# Substitutions at the Tyr27 surface of ComFB

Tyr27 is the most distinctive residue of this site: an aromatic ring on a loop of the target, competence protein ComFB from Cyanophyceae. Beside it lie Pro28 and a helical surface that includes Tyr95, Ala99 and Leu102, with Glu37 at one edge and Leu106 and Ser107 at another. All structures and outcomes here are computed; none is measured.

Target sequence: MSKKLLNLTLPIVLEEIENVLATYPKYPYQQAFSVSELRQDLVAYVLSRVPNKYAAVEETEPFVYQMGSSVYSSKQMLDIENCIHIGIQDILHVYHQTASRLARSLSTSHLAS

The binder is a 65-residue helical minibinder. Its helix 1 and the loop after it meet Lys26 and Tyr27, helix 3 meets Leu106 and Ser107, and helix 4 covers the middle.

Starting design: MISSEEREKMTLKELVRELLKEAREKNPEAAEKAQDYFDKKVKEEGESNKLLFLMYMIIMAILEN

Modelled complex:
């Protein structure tokens, strides 16, 4: 008989990211995080900054029963939501700076100094 | 100029196409270079939502200047 380690935080964060993004305009926010790479960055951002919860569950089939218990308090869920808001802004800021640098490069001729 | 309500109704590809038309009017040289950059990236790695979103952000930066 063996067990595997499950991160209980991951599915909660994934669902909460969807809930938070639904409050944002489609462009640039929802569209940015429909890109798999940016979504993965946001998930990693949040998982690195919130308390993670784990369970050791039986590896044998067929199902893992994690239903019915609250993993986080209401206050902890608000903290997770705030982290998602900050992560959205931080990740888009980096992308916006890259796009702005490229746009300036494309908009200007070489300038003699 | 495309309003924010109109943008919400468009696909990303449609929006990039329409915003590029606006960019050509404001700064044809920058718009041409942005198109060339996009075409090069598509040739190297294929068209993707990632590249379309980057293109959207570049065009918006051109239009905001």
């Amino acid at each position: 008989m063996s067990k595997k380690l499950l991160n209980l935080t991951l599915p909660i964060v994934l669902e909460e990211i969807e809930n938070v993004l639904a409050t944002y305009p489609k462009y640039p926010y929802q569209q940015a995080f429909s890109v798999s790479e940016l979504r993965q960055d946001l998930v990693a951002y949040v998982l690195s900054r919130v308390p993670n919860k784990y369970a050791a569950v039986e590896e044998t089939e067929p199902f893992v029963y994690q239903m019915g218990s609250s993993v986080y308090s209401s206050k902890q869920m608000l903290d997770i939501e705030n982290c998602i808001h900050i992560g959205i802004q931080d990740i888009l800021h980096v992308y916006h700076q890259t796009a702005s640098r490229l746009a300036r490069s494309l908009s200007t001729s070489h300038l003699a100094s | 100029m495309i309003s924010s309500e109109e943008r919400e109704k468009m696909t990303l590809k449609e929006l990039v196409r329409e915003l590029l038309k606006e960019a050509r009017e404001k700064n044809p040289e920058a718009a041409e270079k942005a198109q060339d950059y996009f075409d090069k990236k598509v040739k190297e790695e294929g068209e993707s939502n990632k590249l379309l979103f980057l293109m959207y952000m570049i065009i918006m930066a051109i239009l905001e200047n």

The starting design is the first incumbent. Each design below is compared with the incumbent of the moment and replaces it only if predicted to bind better.

## Glu8Phe/Leu15Phe/Ala30Ser

Scoring Glu8Phe/Leu15Phe/Ala30Ser suggests much poorer binding to the target. The incumbent stays. Binder Glu8, on helix 1, hydrogen-bonds through its side chain to the backbone of target Lys26; Phe8 keeps the packing but loses that bond. Phe15 still packs on Tyr27, while Ser30 nearly loses Ser107. The missing polar contact probably contributes, though the three effects cannot be separated.

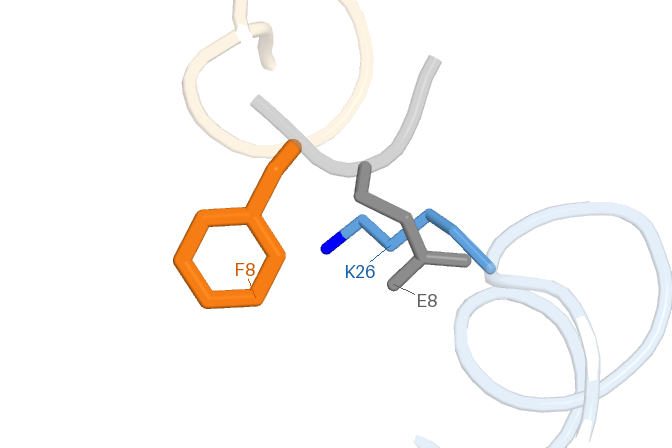
Glu8Phe beside target Lys26, with the old binder laid onto the new pose; old side chain gray, new one orange, target residues blue. In every panel, a dashed line is a polar contact in that particular model; the description keeps to bonds found in a majority of the models.

## Arg7Leu/Thr11Ser/Leu54Val

Note on Arg7Leu/Thr11Ser/Leu54Val: predicted binding goes down, and the incumbent is retained. Leu7 packs on Tyr27 as Arg7 does, and Ser11 touches it as lightly as Thr11. On helix 4, Leu54 packs on Tyr95 and Ala99, whereas the shorter Val54 reaches only Tyr95. That lost contact may matter, but Phe53 also leaves Pro28.

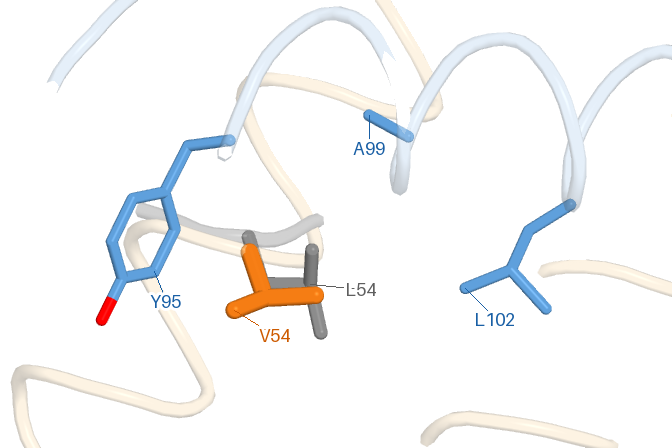
Leu54Val near target Tyr95, Ala99 and Leu102.

## Asn49Arg/Leu54Gln/Ile62Arg

From what the model says, Asn49Arg/Leu54Gln/Ile62Arg likely has no clear effect on binding, so the incumbent stays. Arg49 gains packing on Ser34 and Val35, and Arg62 packs on Ala103 and hydrogen-bonds to Ser107. Gln54 gives up Tyr95 and Ala99. The gains and losses may offset one another.

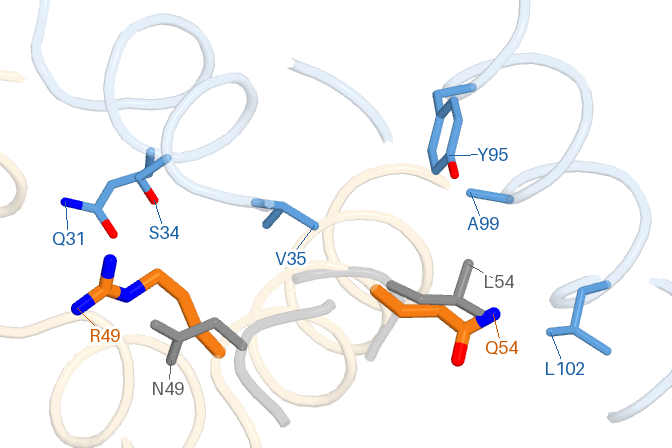
Asn49Arg and Leu54Gln, with target Gln31, Ser34, Val35, Tyr95, Ala99 and Leu102.

## Arg7Tyr/Val16Leu/Met57Lys

Introduced into the binder, Arg7Tyr/Val16Leu/Met57Lys gives a predicted affinity that is badly compromised. The incumbent is kept. Before the change, Arg7 packs on Tyr27, Met57 packs on His96, and Val16 has no steady target contact. Afterwards the model cannot place the binder reliably, so new contacts cannot be read. A charged lysine in place of nonpolar Met57 is a plausible contributor.

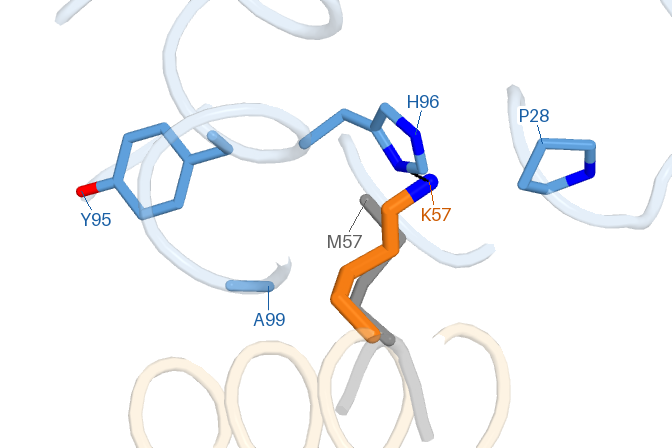
Met57Lys near target Pro28, Tyr95, His96 and Ala99.

## Met10Leu/Leu15Phe/Ala61Ser

On this prediction, Met10Leu/Leu15Phe/Ala61Ser would make binding weaker, and the incumbent stands. In the loop after helix 1, the backbone of residue 10 keeps its hydrogen bond to Tyr27 but loses the one to Lys26. Phe15 still packs on Tyr27. Ser61 keeps slight contact with Ser100 and Ala103 but not Ala99. Phe53 and Leu54 also lose packing, on Gln31 and Tyr95 respectively; the contacts do not single out a cause.

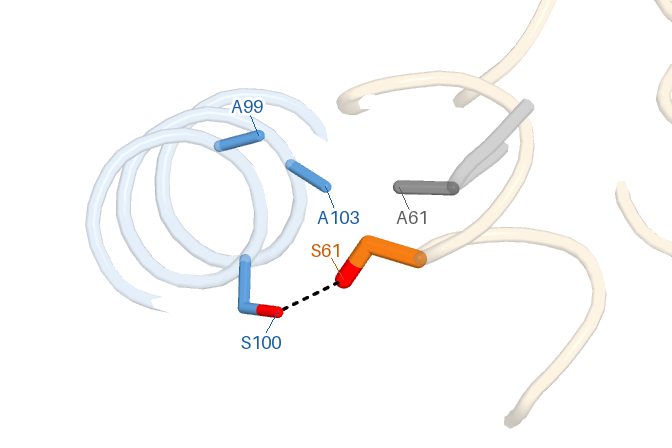
Ala61Ser beside target Ala99, Ser100 and Ala103.

## Ser4Gln/Lys33Arg/Met57Leu

Carrying Ser4Gln/Lys33Arg/Met57Leu, the binder is, in relation to the incumbent, improved in predicted binding. All three substitutions are carried forward. On helix 3, Lys33 only packs on Leu106; Arg33 keeps that packing and adds side-chain hydrogen bonds to the backbone of Leu106 and Ser107, and another bond to His110. Leu57 exchanges His96 for Tyr95 and Ala99, and Gln4 lightly touches Pro25. Arginine's extra hydrogen-bonding capacity may help, but the gain belongs to the set.

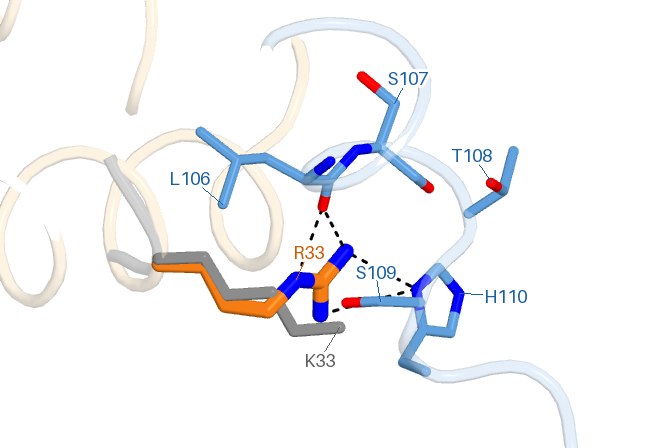
Lys33Arg with target Leu106, Ser107, Thr108, Ser109 and His110.

## Arg7Ile/Ala34Gly/Leu57Met

Scoring Arg7Ile/Ala34Gly/Leu57Met suggests poorer binding to the target. The incumbent remains. Ile7 packs on Tyr27, which Arg7 now only grazes, and Gly34 touches Leu106 as faintly as Ala34. Met57 recovers His96 and keeps Tyr95 but gives up Ala99. Glycine's tendency to loosen helices is one possible reason; the contacts alone do not settle it.

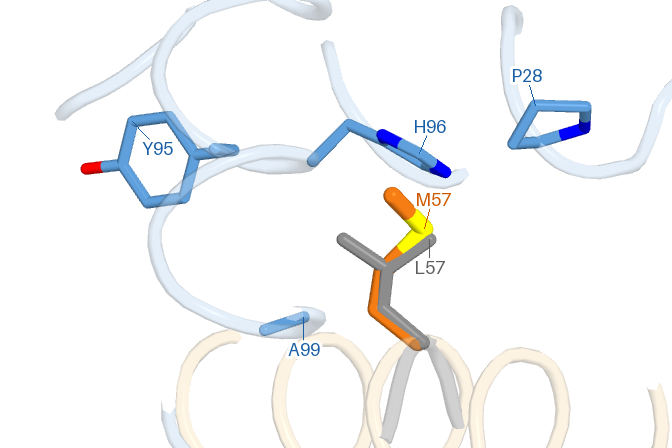
Leu57Met near target Pro28, Tyr95, His96 and Ala99.

## Tyr37Gln/Lys50Glu/Tyr56Ile

Note on Tyr37Gln/Lys50Glu/Tyr56Ile: predicted binding goes down sharply, and the incumbent stays. On helix 4, Lys50 forms a salt bridge with target Glu37. Glu50 places like charge there instead, despite a hydrogen bond to Tyr95. Gln37 loses the packing of Tyr37 on Leu102, and Ile56 moves from Pro28 to Tyr27. Charge repulsion probably contributes, alongside lost hydrogen bonds from Glu8 and the backbone of Met10.

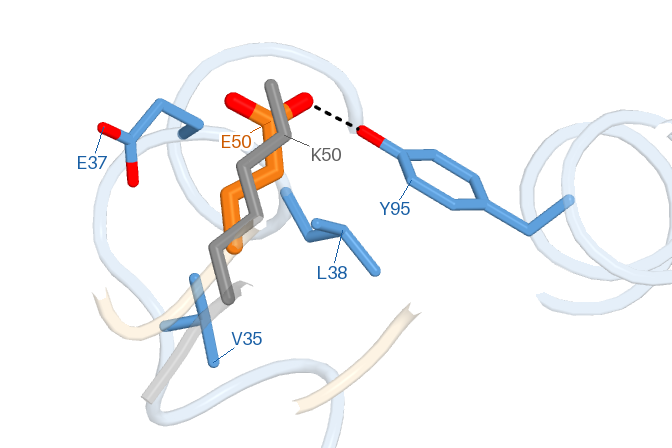
Lys50Glu facing target Val35, Glu37, Leu38 and Tyr95.

## Glu8Pro/Lys50Leu/Phe53Tyr

From what the model says, Glu8Pro/Lys50Leu/Phe53Tyr likely diminishes binding, leaving the incumbent in place. Pro8 loses the side-chain hydrogen bond to Lys26. Leu50 packs on Val35, Glu37 and Tyr95 but cannot form the salt bridge. Tyr53 gains Tyr95 while losing Pro28 and Leu92. The backbone bonds of Met10 and Leu12 also disappear. Fewer polar contacts could explain the decline.

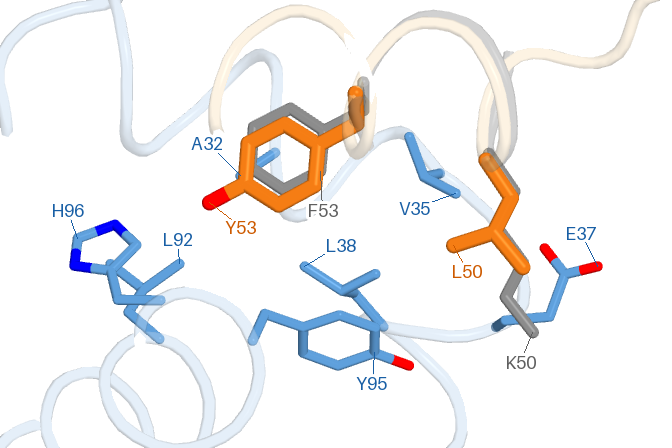
Phe53Tyr and Lys50Leu, with target Ala32, Val35, Glu37, Leu38, Leu92, Tyr95 and His96.

## Gln4Ile/Glu8Lys/Leu15Tyr

Introduced into the binder, Gln4Ile/Glu8Lys/Leu15Tyr gives a predicted affinity that is severely compromised. The incumbent is unchanged. Ile4 loses its light touch on Pro25, and Lys8 loses the hydrogen bond to the Lys26 backbone, keeping only marginal contact. Tyr15 no longer holds Tyr27. Lysine at position 8 also puts like charge near Lys26, a likely but not isolated penalty.

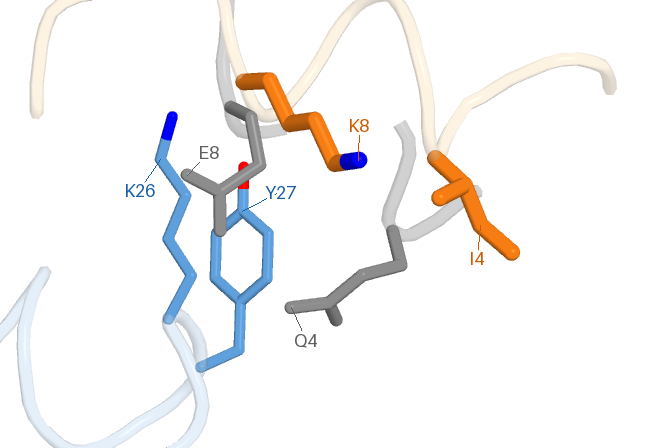
Glu8Lys and Gln4Ile near target Lys26 and Tyr27, with the old binder laid onto the new pose.

## Arg7Tyr/Phe53Ile/Tyr56Met

On this prediction, Arg7Tyr/Phe53Ile/Tyr56Met would make binding much weaker; the incumbent holds. Tyr7 has no steady target contact. Phe53 packs on Pro28, Ala32, Leu38 and Leu92, whereas Ile53 keeps only Leu38 of these and adds Val35 and Tyr95. Met56 keeps Pro28 and gains Gln31. Glu8 shifts from Lys26 to Ser36. Loss of the aromatic ring at position 53 may contribute to this altered fit.

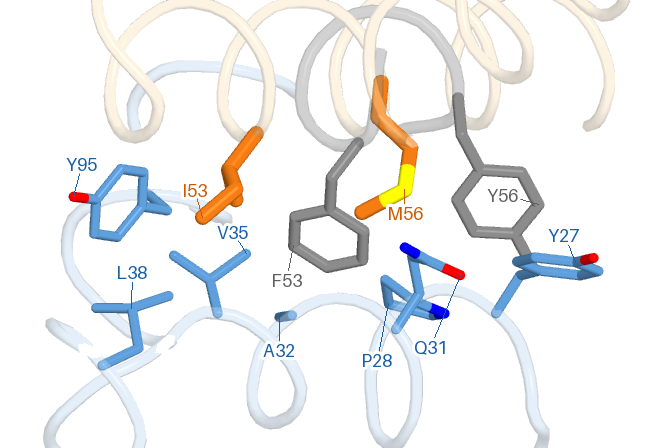
Phe53Ile and Tyr56Met among target Tyr27, Pro28, Gln31, Ala32, Val35, Leu38 and Tyr95.

## Arg7Met/Glu29Lys/Leu54Glu

Carrying Arg7Met/Glu29Lys/Leu54Glu, the binder is, in relation to the incumbent, improved in predicted binding, and it becomes the new incumbent. Met7 packs on Tyr27, where Arg7 makes only slight contact. Lys29 loses a light touch on His110. Glu54 swaps packing on Ala99 for slight contact with Tyr95, and the Gln4 side chain now hydrogen-bonds to the Tyr27 backbone. Flexible, nonpolar methionine plausibly suits the tyrosine ring, but the individual contributions are unresolved.

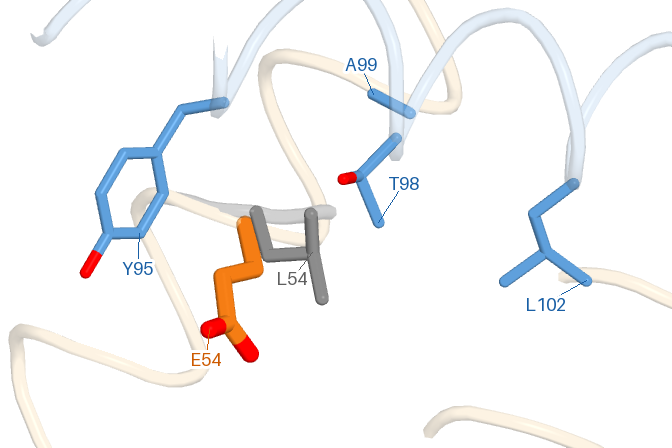
Leu54Glu near target Tyr95, Thr98, Ala99 and Leu102.

## Leu15Tyr/Asn27Leu/Ala30Leu

Scoring Leu15Tyr/Asn27Leu/Ala30Leu suggests much poorer binding to the target, so the incumbent stays. Tyr15 still packs on Tyr27. Leu27 loses a faint contact with Ser107, while Leu30 packs on both Leu106 and Ser107. Elsewhere, Ile58 and Ile62 leave Ala103, and Gln4 loses its hydrogen bond. The larger side chain at position 30 may displace its surroundings despite its added contact.

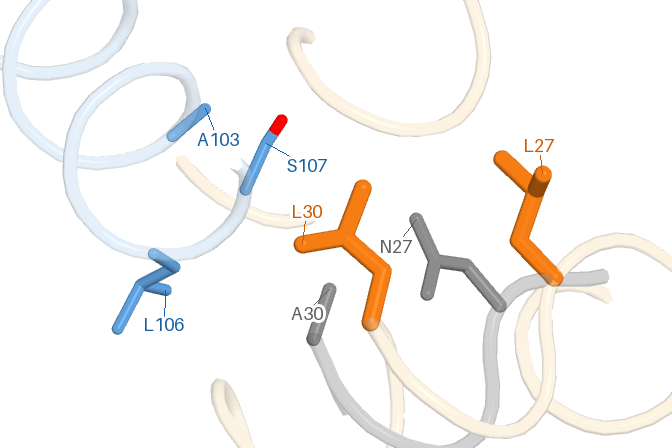
Ala30Leu and Asn27Leu near target Ala103, Leu106 and Ser107.

## Thr11Asp/Met55Phe/Tyr56Met

Note on Thr11Asp/Met55Phe/Tyr56Met: predicted binding goes up, and all three substitutions are carried forward. The backbone of residue 11 hydrogen-bonds to Tyr27 before and after. Residue 55 has no steady target contact in either form. Met56 keeps the packing of Tyr56 on Pro28 and adds Tyr27; Phe53 gains Leu38 and Tyr95 but loses Pro28. The broader nonpolar contact may help, without isolating any one substitution.

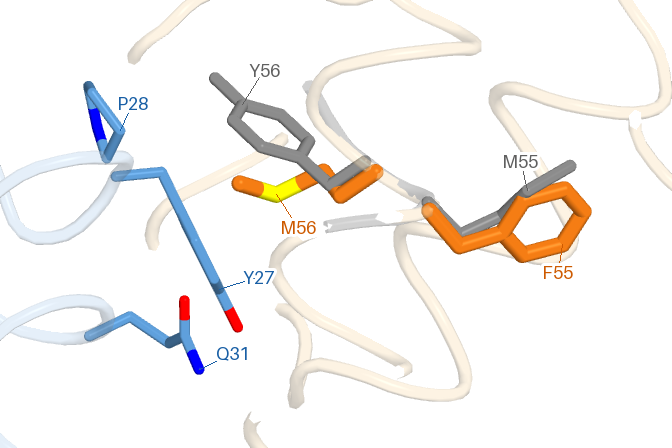
Tyr56Met and Met55Phe near target Tyr27, Pro28 and Gln31.

## Tyr37Asp/Lys50Phe/Phe53Glu

From what the model says, Tyr37Asp/Lys50Phe/Phe53Glu likely diminishes binding greatly. The incumbent survives. It has Tyr37 on Leu102, Lys50 paired with Glu37, and Phe53 packed on Gln31, Ala32, Leu38 and Tyr95. With the substitutions, the predicted placement is too uncertain to interpret contacts. Putting a charge at the largely nonpolar Phe53 site is a plausible part of the problem.

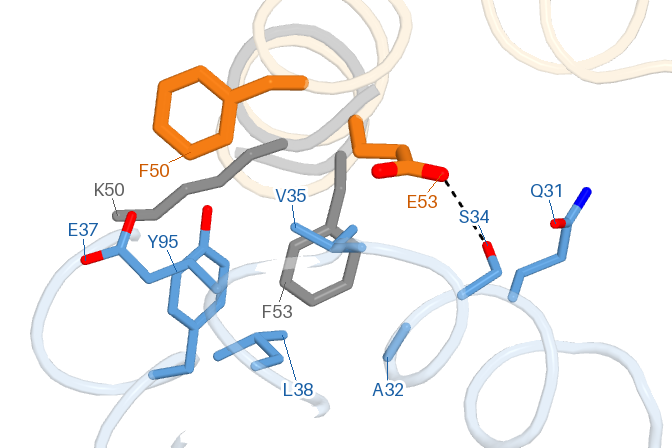
Phe53Glu and Lys50Phe, with target Gln31, Ala32, Ser34, Val35, Glu37, Leu38 and Tyr95.

## Ala30Ser/Phe53Tyr/Ile62Leu

Introduced into the binder, Ala30Ser/Phe53Tyr/Ile62Leu gives a predicted affinity that is compromised, and the incumbent stays. Ser30 still packs on Ser107, and Leu62 on Ala103. Tyr53 trades Gln31 for Val35. The side-chain bond from Glu8 to Lys26 and the backbone bonds from Met10 to Lys26 and Tyr27 are lost. Tyrosine's added polarity may suit the position 53 pocket less well than phenylalanine.

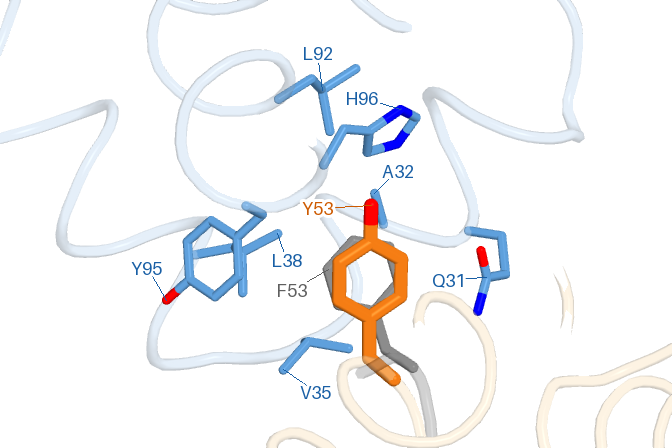
Phe53Tyr among target Gln31, Ala32, Val35, Leu38, Leu92, Tyr95 and His96.

## The best design overall

The Thr11Asp/Met55Phe/Tyr56Met design is the overall best, predicted to bind far better than the starting design. It also carries Ser4Gln, Arg7Met, Glu29Lys, Lys33Arg, Leu54Glu and Met57Leu.

Final design: MISQEEMEKMDLKELVRELLKEAREKNPKAAERAQDYFDKKVKEEGESNKLLFEFMLIIMAILEN

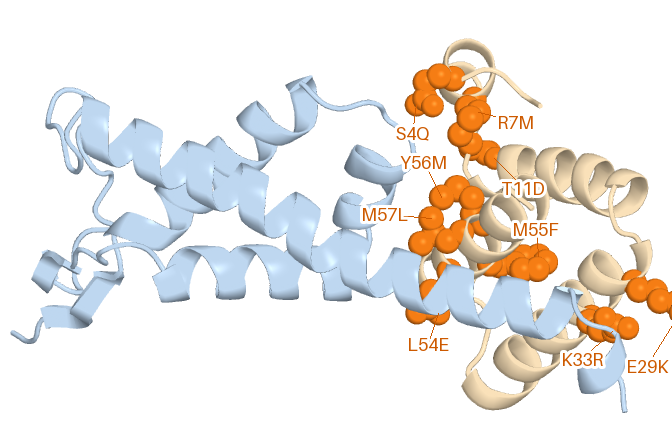
The whole final complex, target pale blue and binder pale orange, with side chains that differ from the start shown as orange spheres.

## What this target wants from a binder

The predictions favor keeping Glu8 for its side-chain bond to the Lys26 backbone, and Lys50 for its salt bridge with Glu37. Every replacement tried at either position accompanies a decline, though always alongside other changes. Phe53 deserves the same caution: tyrosine, isoleucine and glutamate all appear in weaker designs, so an aromatic, nonpolar side chain is favored there.

Around Tyr27, the predictions favor leucine at position 15 and methionine at position 7. Phenylalanine and tyrosine at 15, and leucine, isoleucine and tyrosine at 7, all come with losses. Packing on Tyr27 is therefore not enough by itself. The backbone bonds of residues 10 to 12 also merit preserving.

At the helix 3 edge, the favored choices are small Ala30, Arg33 to reach the backbone near Leu106, and Tyr37 to cover Leu102. Position 57 favors a nonpolar side chain, with leucine in the best design. Position 54 tolerates polarity: glutamine leaves prediction about level, and glutamate belongs to an improved set. Methionine at 56 appears in both a weaker and a stronger design, so its value depends on context. The main things to avoid are negative charge facing Glu37, positive charge near Lys26, and charge within the nonpolar center of helix 4.